# A nanobody on the strands of Asp3

The surface covered by the starting nanobody lay mainly along the β-strands of accessory Sec system protein Asp3 from Lachnospiraceae, where small nonpolar side chains mixed with charged ones. All structures were modelled, and every binding outcome was a prediction drawn from them rather than a measurement.

Target, possibly a single domain: MTGEKWTIYWNEYSSDTYLYGSEIWYHGKTDVEFQNMLMPPGTVIKQWHSKTNYQAQRIEPALPMIDGESEYRVTVAIDCQEGEAWMVRLLFFDKYDVEAGSVIIREGVSVFQCPLKTYSYRMQLINGGMTRFHFHSIVIEEIEYEPEVEEETKRRWWKRKSGKKKASGKLDDKKSEKGMNPGKKDCK

Starting nanobody: QVQLVESGGGSVQAGGSLRLSCAASGSISSLGIIGWYRQAPGKQRELVAAIYGDDVLFYADFVKGRFTISRDNAKNTVYLQMNSLKPEDTAVYYCKAEPISRVGEPSSPDYWGQGTQVTVSS

Numbering is sequential along each chain, with no antibody scheme. Each variant was built on and compared with the best design so far, the parent sequence.

## CDR2 and the CDR3 strand pairing

The first variant combined Asp55→Tyr with Tyr59→Glu. Binder Asp55 had formed a salt bridge with target Lys5, while Tyr59 had no lasting contact. Binding was predicted to be far worse, and no reliable complex emerged. Losing the charge pair may have contributed.

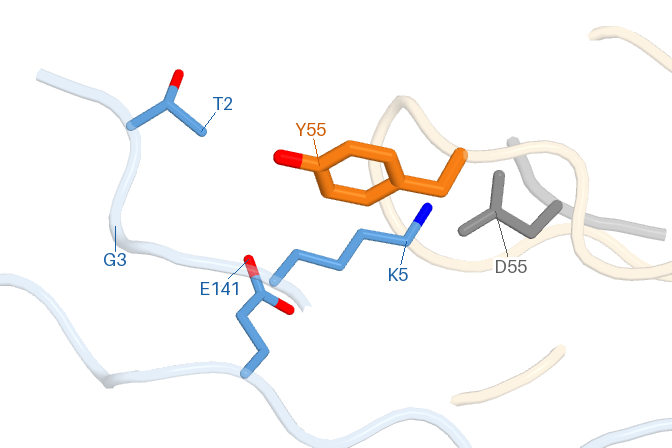
Asp55→Tyr near target Lys5 and Glu141, with the old side chain gray, the new one orange and target residues blue. Here and below, any dashes link polar atoms that lie close in one sampled model; the description keeps to bonds found in a majority of the models.

Next came Phe58→Val, Ser101→Tyr and Ser107→Pro. Phe58 had rested against target Ala77, Ile78, Asp79 and His136. Ser101 had paired its backbone with target Val109 and Val111, as neighbouring β-strands do, and hydrogen-bonded to Ser110; Ser107 had hydrogen-bonded to target Glu107. The variant ranked higher and became the parent sequence. In a different pose, Val58 retained only His136, Tyr101 kept the backbone pairing and lay against Glu107 and Ser110, and Pro107 had no stable partner. These contacts did not explain the gain.

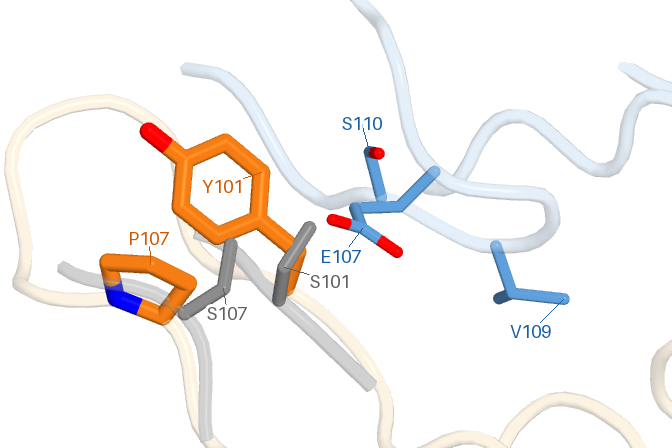
Ser101→Tyr and Ser107→Pro beside target Glu107, Val109 and Ser110.

Ile100→Phe, Tyr101→Leu and Val103→Leu altered that pairing segment. Ile100 had packed against target Val109, and binder Val103 against target Val103, Val111 and Phe112, with a backbone bond to Val111. The variant was far inferior by the score and lacked a dependable pose. Isoleucine and valine branch close to the backbone and favor extended strands, so replacing both may have loosened the pairing.

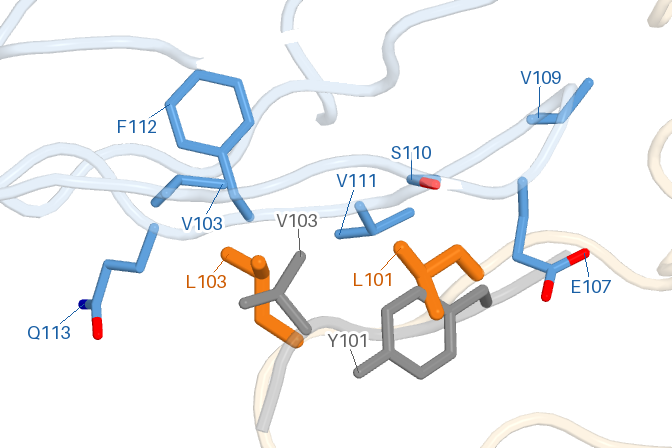
Tyr101→Leu and Val103→Leu, overlaid on the parent pose near target Val109, Val111 and Phe112.

Tyr52→Ala and Gly53→Ala were tested with Ile100→Leu. Tyr52 had covered target Val76 and Ala77, Gly53 had grazed Thr75 and Val109, and Ile100 had contacted Val109. The modelled interaction got much weaker, with no convincing placement. Removing the ring, crowding the glycine site or reshaping residue 100 could each have been responsible.

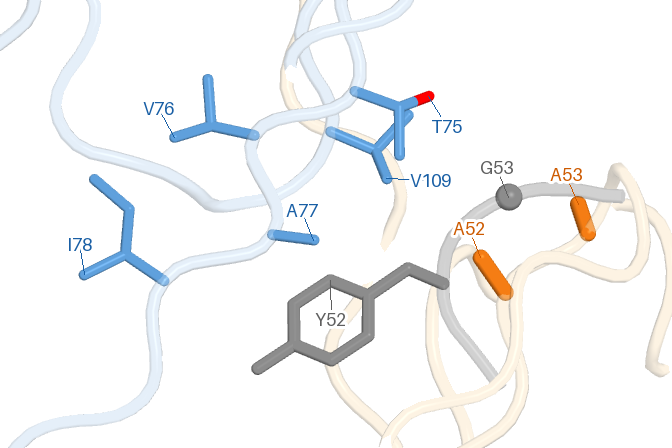
Tyr52→Ala and Gly53→Ala, overlaid on the parent pose near target Thr75, Val76 and Ala77.

Gly53→Ser and Ile100→Thr put hydroxyl groups at two positions that had bordered target Val109. The pair was predicted to impair binding severely, and the pose was uncertain. Polar groups may have suited this nonpolar neighbour poorly.

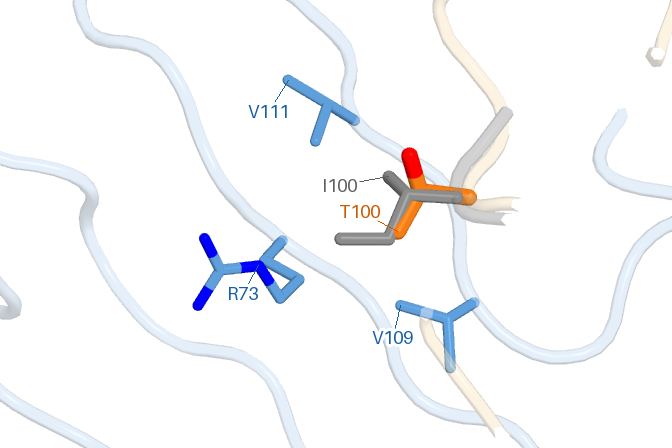
Ile100→Thr, overlaid on the parent pose near target Val109 and Val111.

Ser27→Arg, Asp55→Trp and Tyr101→Thr replaced, respectively, a residue without a regular partner, the salt bridge to target Lys5, and the ring against Glu107 and Ser110. This variant ranked much lower. The pose shifted, Arg27 found no lasting contact, and Thr101 preserved the backbone pairing. Trp55 lay against target Lys5 and Val139, packing that perhaps could not replace the charge pair.

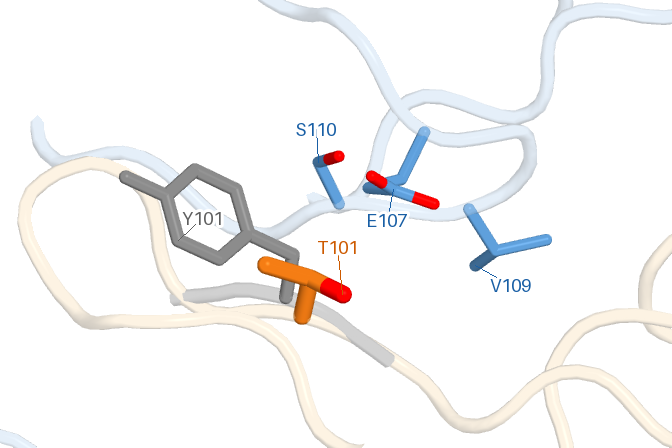
Tyr101→Thr beside target Glu107, Val109 and Ser110.

In the Tyr52→Gln, Asp54→Tyr variant, the old ring had covered target Val76 and Ala77, and the aspartate had sat near the like charge of Glu141. Predicted binding was much worse, and no trustworthy pose was found. Any relief of repulsion was apparently outweighed, perhaps by the loss of aromatic packing at 52.

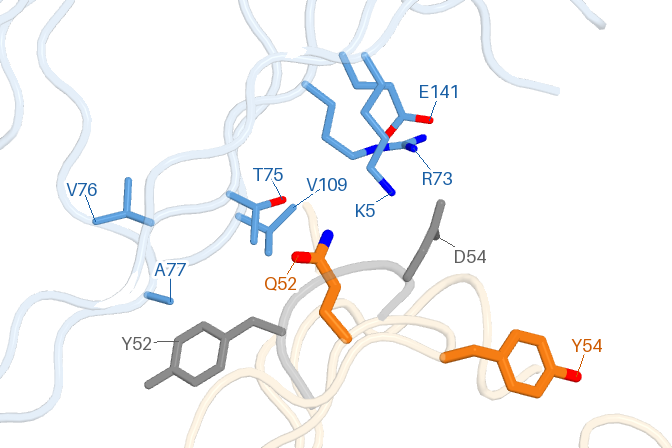
Tyr52→Gln and Asp54→Tyr, overlaid on the parent pose near target Val76, Ala77 and Glu141.

Tyr101→Ser, made alone, removed the ring lying against target Glu107 and Ser110 and restored the starting residue. It was superior by the score and was carried forward. Ser101 kept the backbone pairing and the Glu107 contact, and a pose shift brought binder Pro107 against Glu107 too. The smaller side chain may have let the loop settle better. The earlier gain therefore appeared to come from Val58, Pro107 or both.

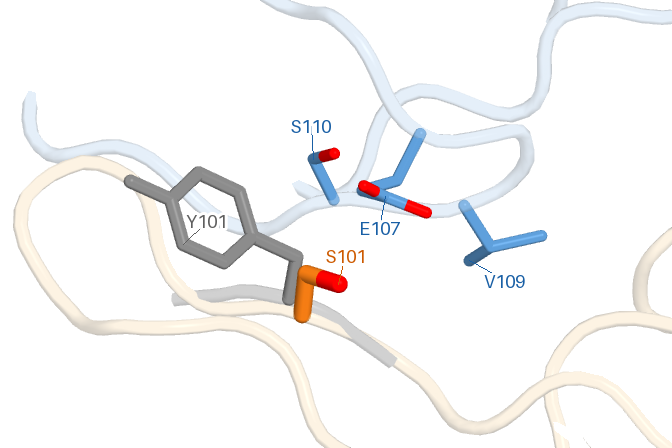
Tyr101→Ser beside target Glu107, Val109 and Ser110.

Gly53→Ala was then joined with Val103→Lys. The glycine had brushed target Thr75 and Val109, while the valine had packed against target Val103 and Phe112. The variant ranked far lower and could not be placed reliably. A charge in that hydrophobic patch was a plausible cause, although alanine may also have cost something.

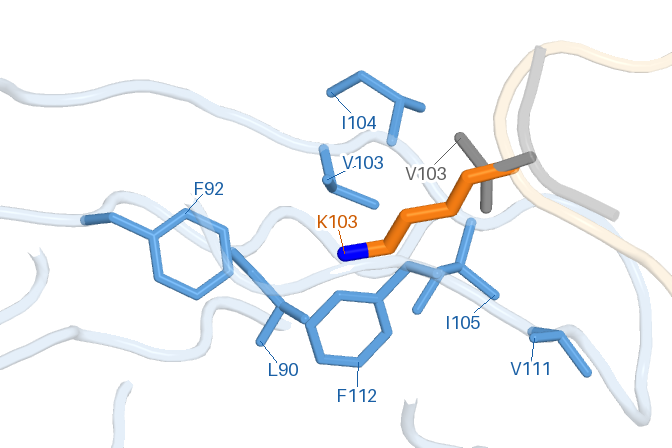
Val103→Lys, overlaid on the parent pose near target Val103, Val111 and Phe112.

## The loops around target Val76 and Val109

Tyr52→Leu and Asp54→His replaced the ring over target Val76 and Ala77 and an aspartate that, although still near Glu141, now bridged to Lys5. The modelled interaction weakened sharply. Leu52 touched Thr75 and Ala77, while His54 only skimmed Arg73 and Glu141. The shifted binder gained contacts through Ile33, Val56 and Ile100 but lost those of Val58 and Pro107. The additions seemingly did not make up for losses that included the ring and salt bridge.

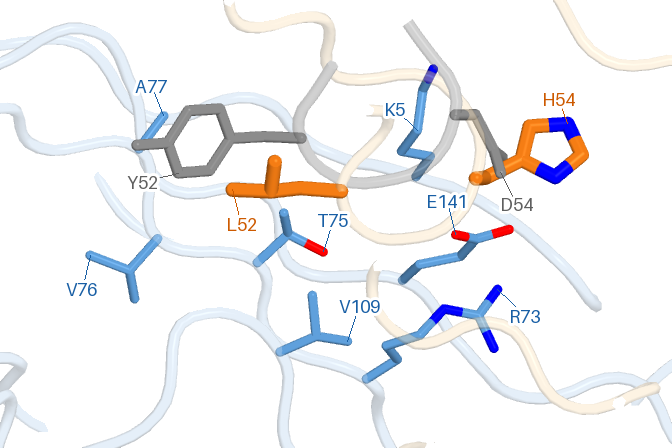
Tyr52→Leu and Asp54→His near target Lys5, Thr75, Ala77 and Glu141.

Ile33→Val shortened a CDR1 side chain resting on target Gly108, and Tyr52→Phe removed the hydroxyl from the ring over Val76 and Ala77. Together they were predicted to improve binding, giving a new parent sequence. Both kept their partners as the pose shifted, although Pro107 left target Glu107. Phenylalanine may have suited the nonpolar patch better, but its effect was not separated from that of valine.

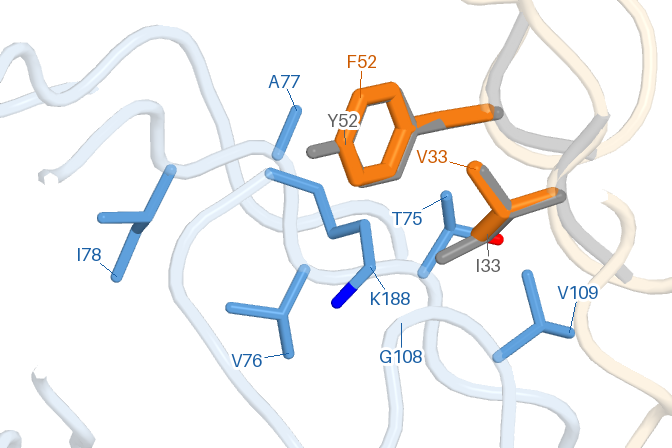
Tyr52→Phe and Ile33→Val near target Val76, Ala77 and Gly108, with the old binder overlaid on the new pose.

Glu105→His changed a CDR3 residue with no persistent target contact. The ranking was essentially unchanged, and the parent sequence was retained. Despite a shift in pose, histidine also found no regular partner, suggesting that this position mattered little.

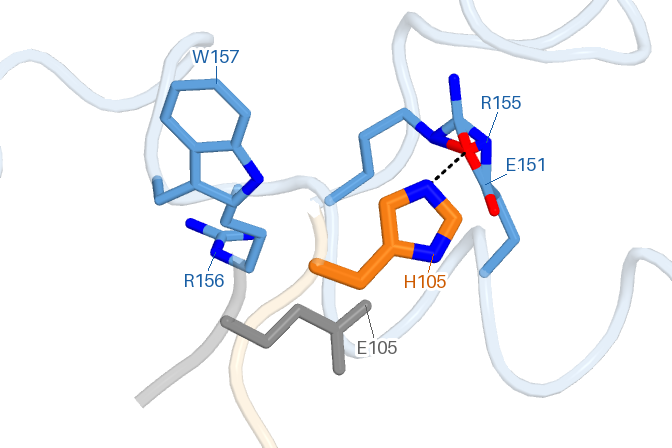
Glu105→His with target Glu151, Arg155, Arg156 and Trp157.

Gly53→Glu and Asp55→Trp affected the light contact with target Thr75 and Val109 and the salt bridge to Lys5. The variant was predicted to bind far worse, with no credible pose. Crowding at 53 and loss of the charge pair were both possible reasons.

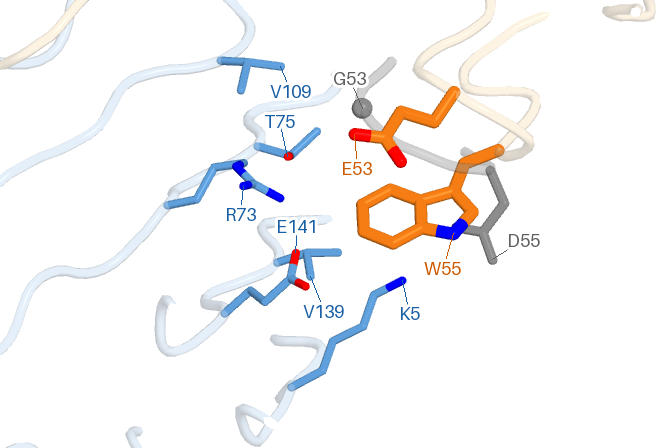
Gly53→Glu and Asp55→Trp, overlaid on the parent pose near target Lys5, Thr75 and Val109.

Gly32→Ser added a small side chain where CDR1 had just reached target Val109. This single change ranked much lower. Serine made the same faint contact, leaving the drop unexplained, though the loop may have needed a backbone shape that glycine adopts more easily.

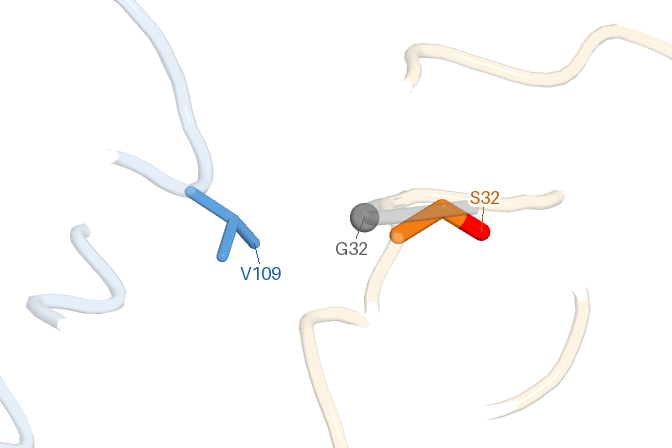
Gly32→Ser beside target Val109.

Phe52→Trp, Asp55→Tyr and Arg102→Ser enlarged the ring over target Val76 and Ala77 and replaced the salt-bridge partners of target Lys5 and Glu71. The result was greatly inferior by the score, and its placement was unreliable. Two lost charge pairs or an oversized ring could have accounted for it.

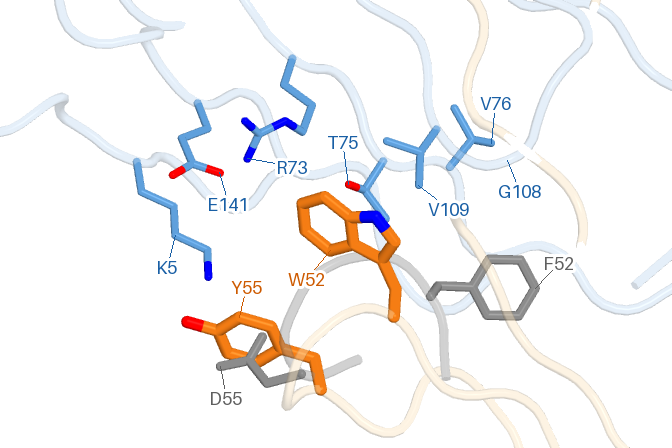
Phe52→Trp and Asp55→Tyr, overlaid on the parent pose near target Lys5 and Val76.

Pro99→Asn replaced a CDR3 residue that had only grazed target Val109. The modelled interaction became far weaker. Asparagine grazed it too, but the pose shifted: binder Arg45 lost its salt bridge to target Glu82, and Ser101 its packing against Glu107. Binder Glu98 also moved away from the like charge of Glu107. Proline's rigidity had probably helped position the loop.

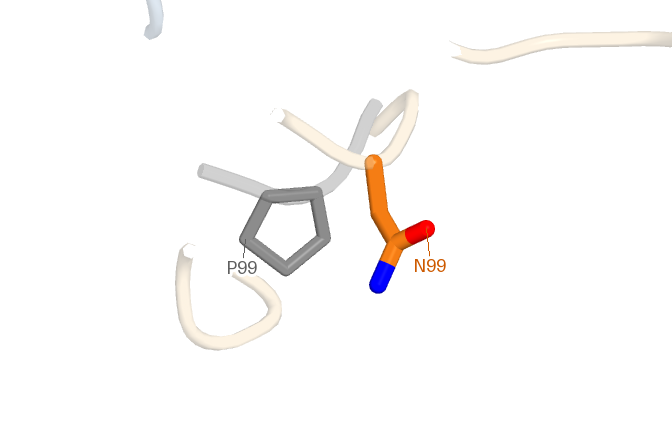
Pro99→Asn, with no target residue close enough to be drawn.

## The whole interface

The best design carried Ile33→Val, Tyr52→Phe, Phe58→Val and Ser107→Pro. It ranked far higher than the start, and its interface was modelled with confidence.

Final nanobody: QVQLVESGGGSVQAGGSLRLSCAASGSISSLGVIGWYRQAPGKQRELVAAIFGDDVLVYADFVKGRFTISRDNAKNTVYLQMNSLKPEDTAVYYCKAEPISRVGEPPSPDYWGQGTQVTVSS

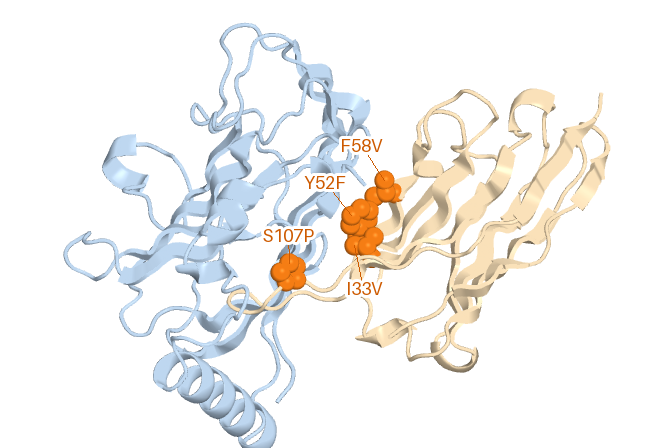
The final complex, with the target pale blue, the binder pale orange and side chains that differ from the start as orange spheres.

The predictions favored a CDR3 whose backbone paired with target Val109 and Val111, with serine rather than tyrosine at 101 and branched nonpolar residues at 100 and 103 against target Val109, Val103 and Phe112. They also favored phenylalanine at 52 over target Val76 and Ala77, together with valine at 33 against Gly108, and the combination of Val58 against target His136 with Pro107. Around this core, binder Asp55, Arg102 and Arg45 formed salt bridges with target Lys5, Glu71 and Glu82, and binder Glu98 and Asp110 with target Lys185.

The clearest changes to avoid were Gly32→Ser and Pro99→Asn, each predicted to be very costly alone despite minimal target contact. Variants that replaced Gly53, Asp54, Ile100 or Val103, put an aromatic ring at 55, or moved 52 away from tyrosine or phenylalanine also ranked far lower, though always with other changes present.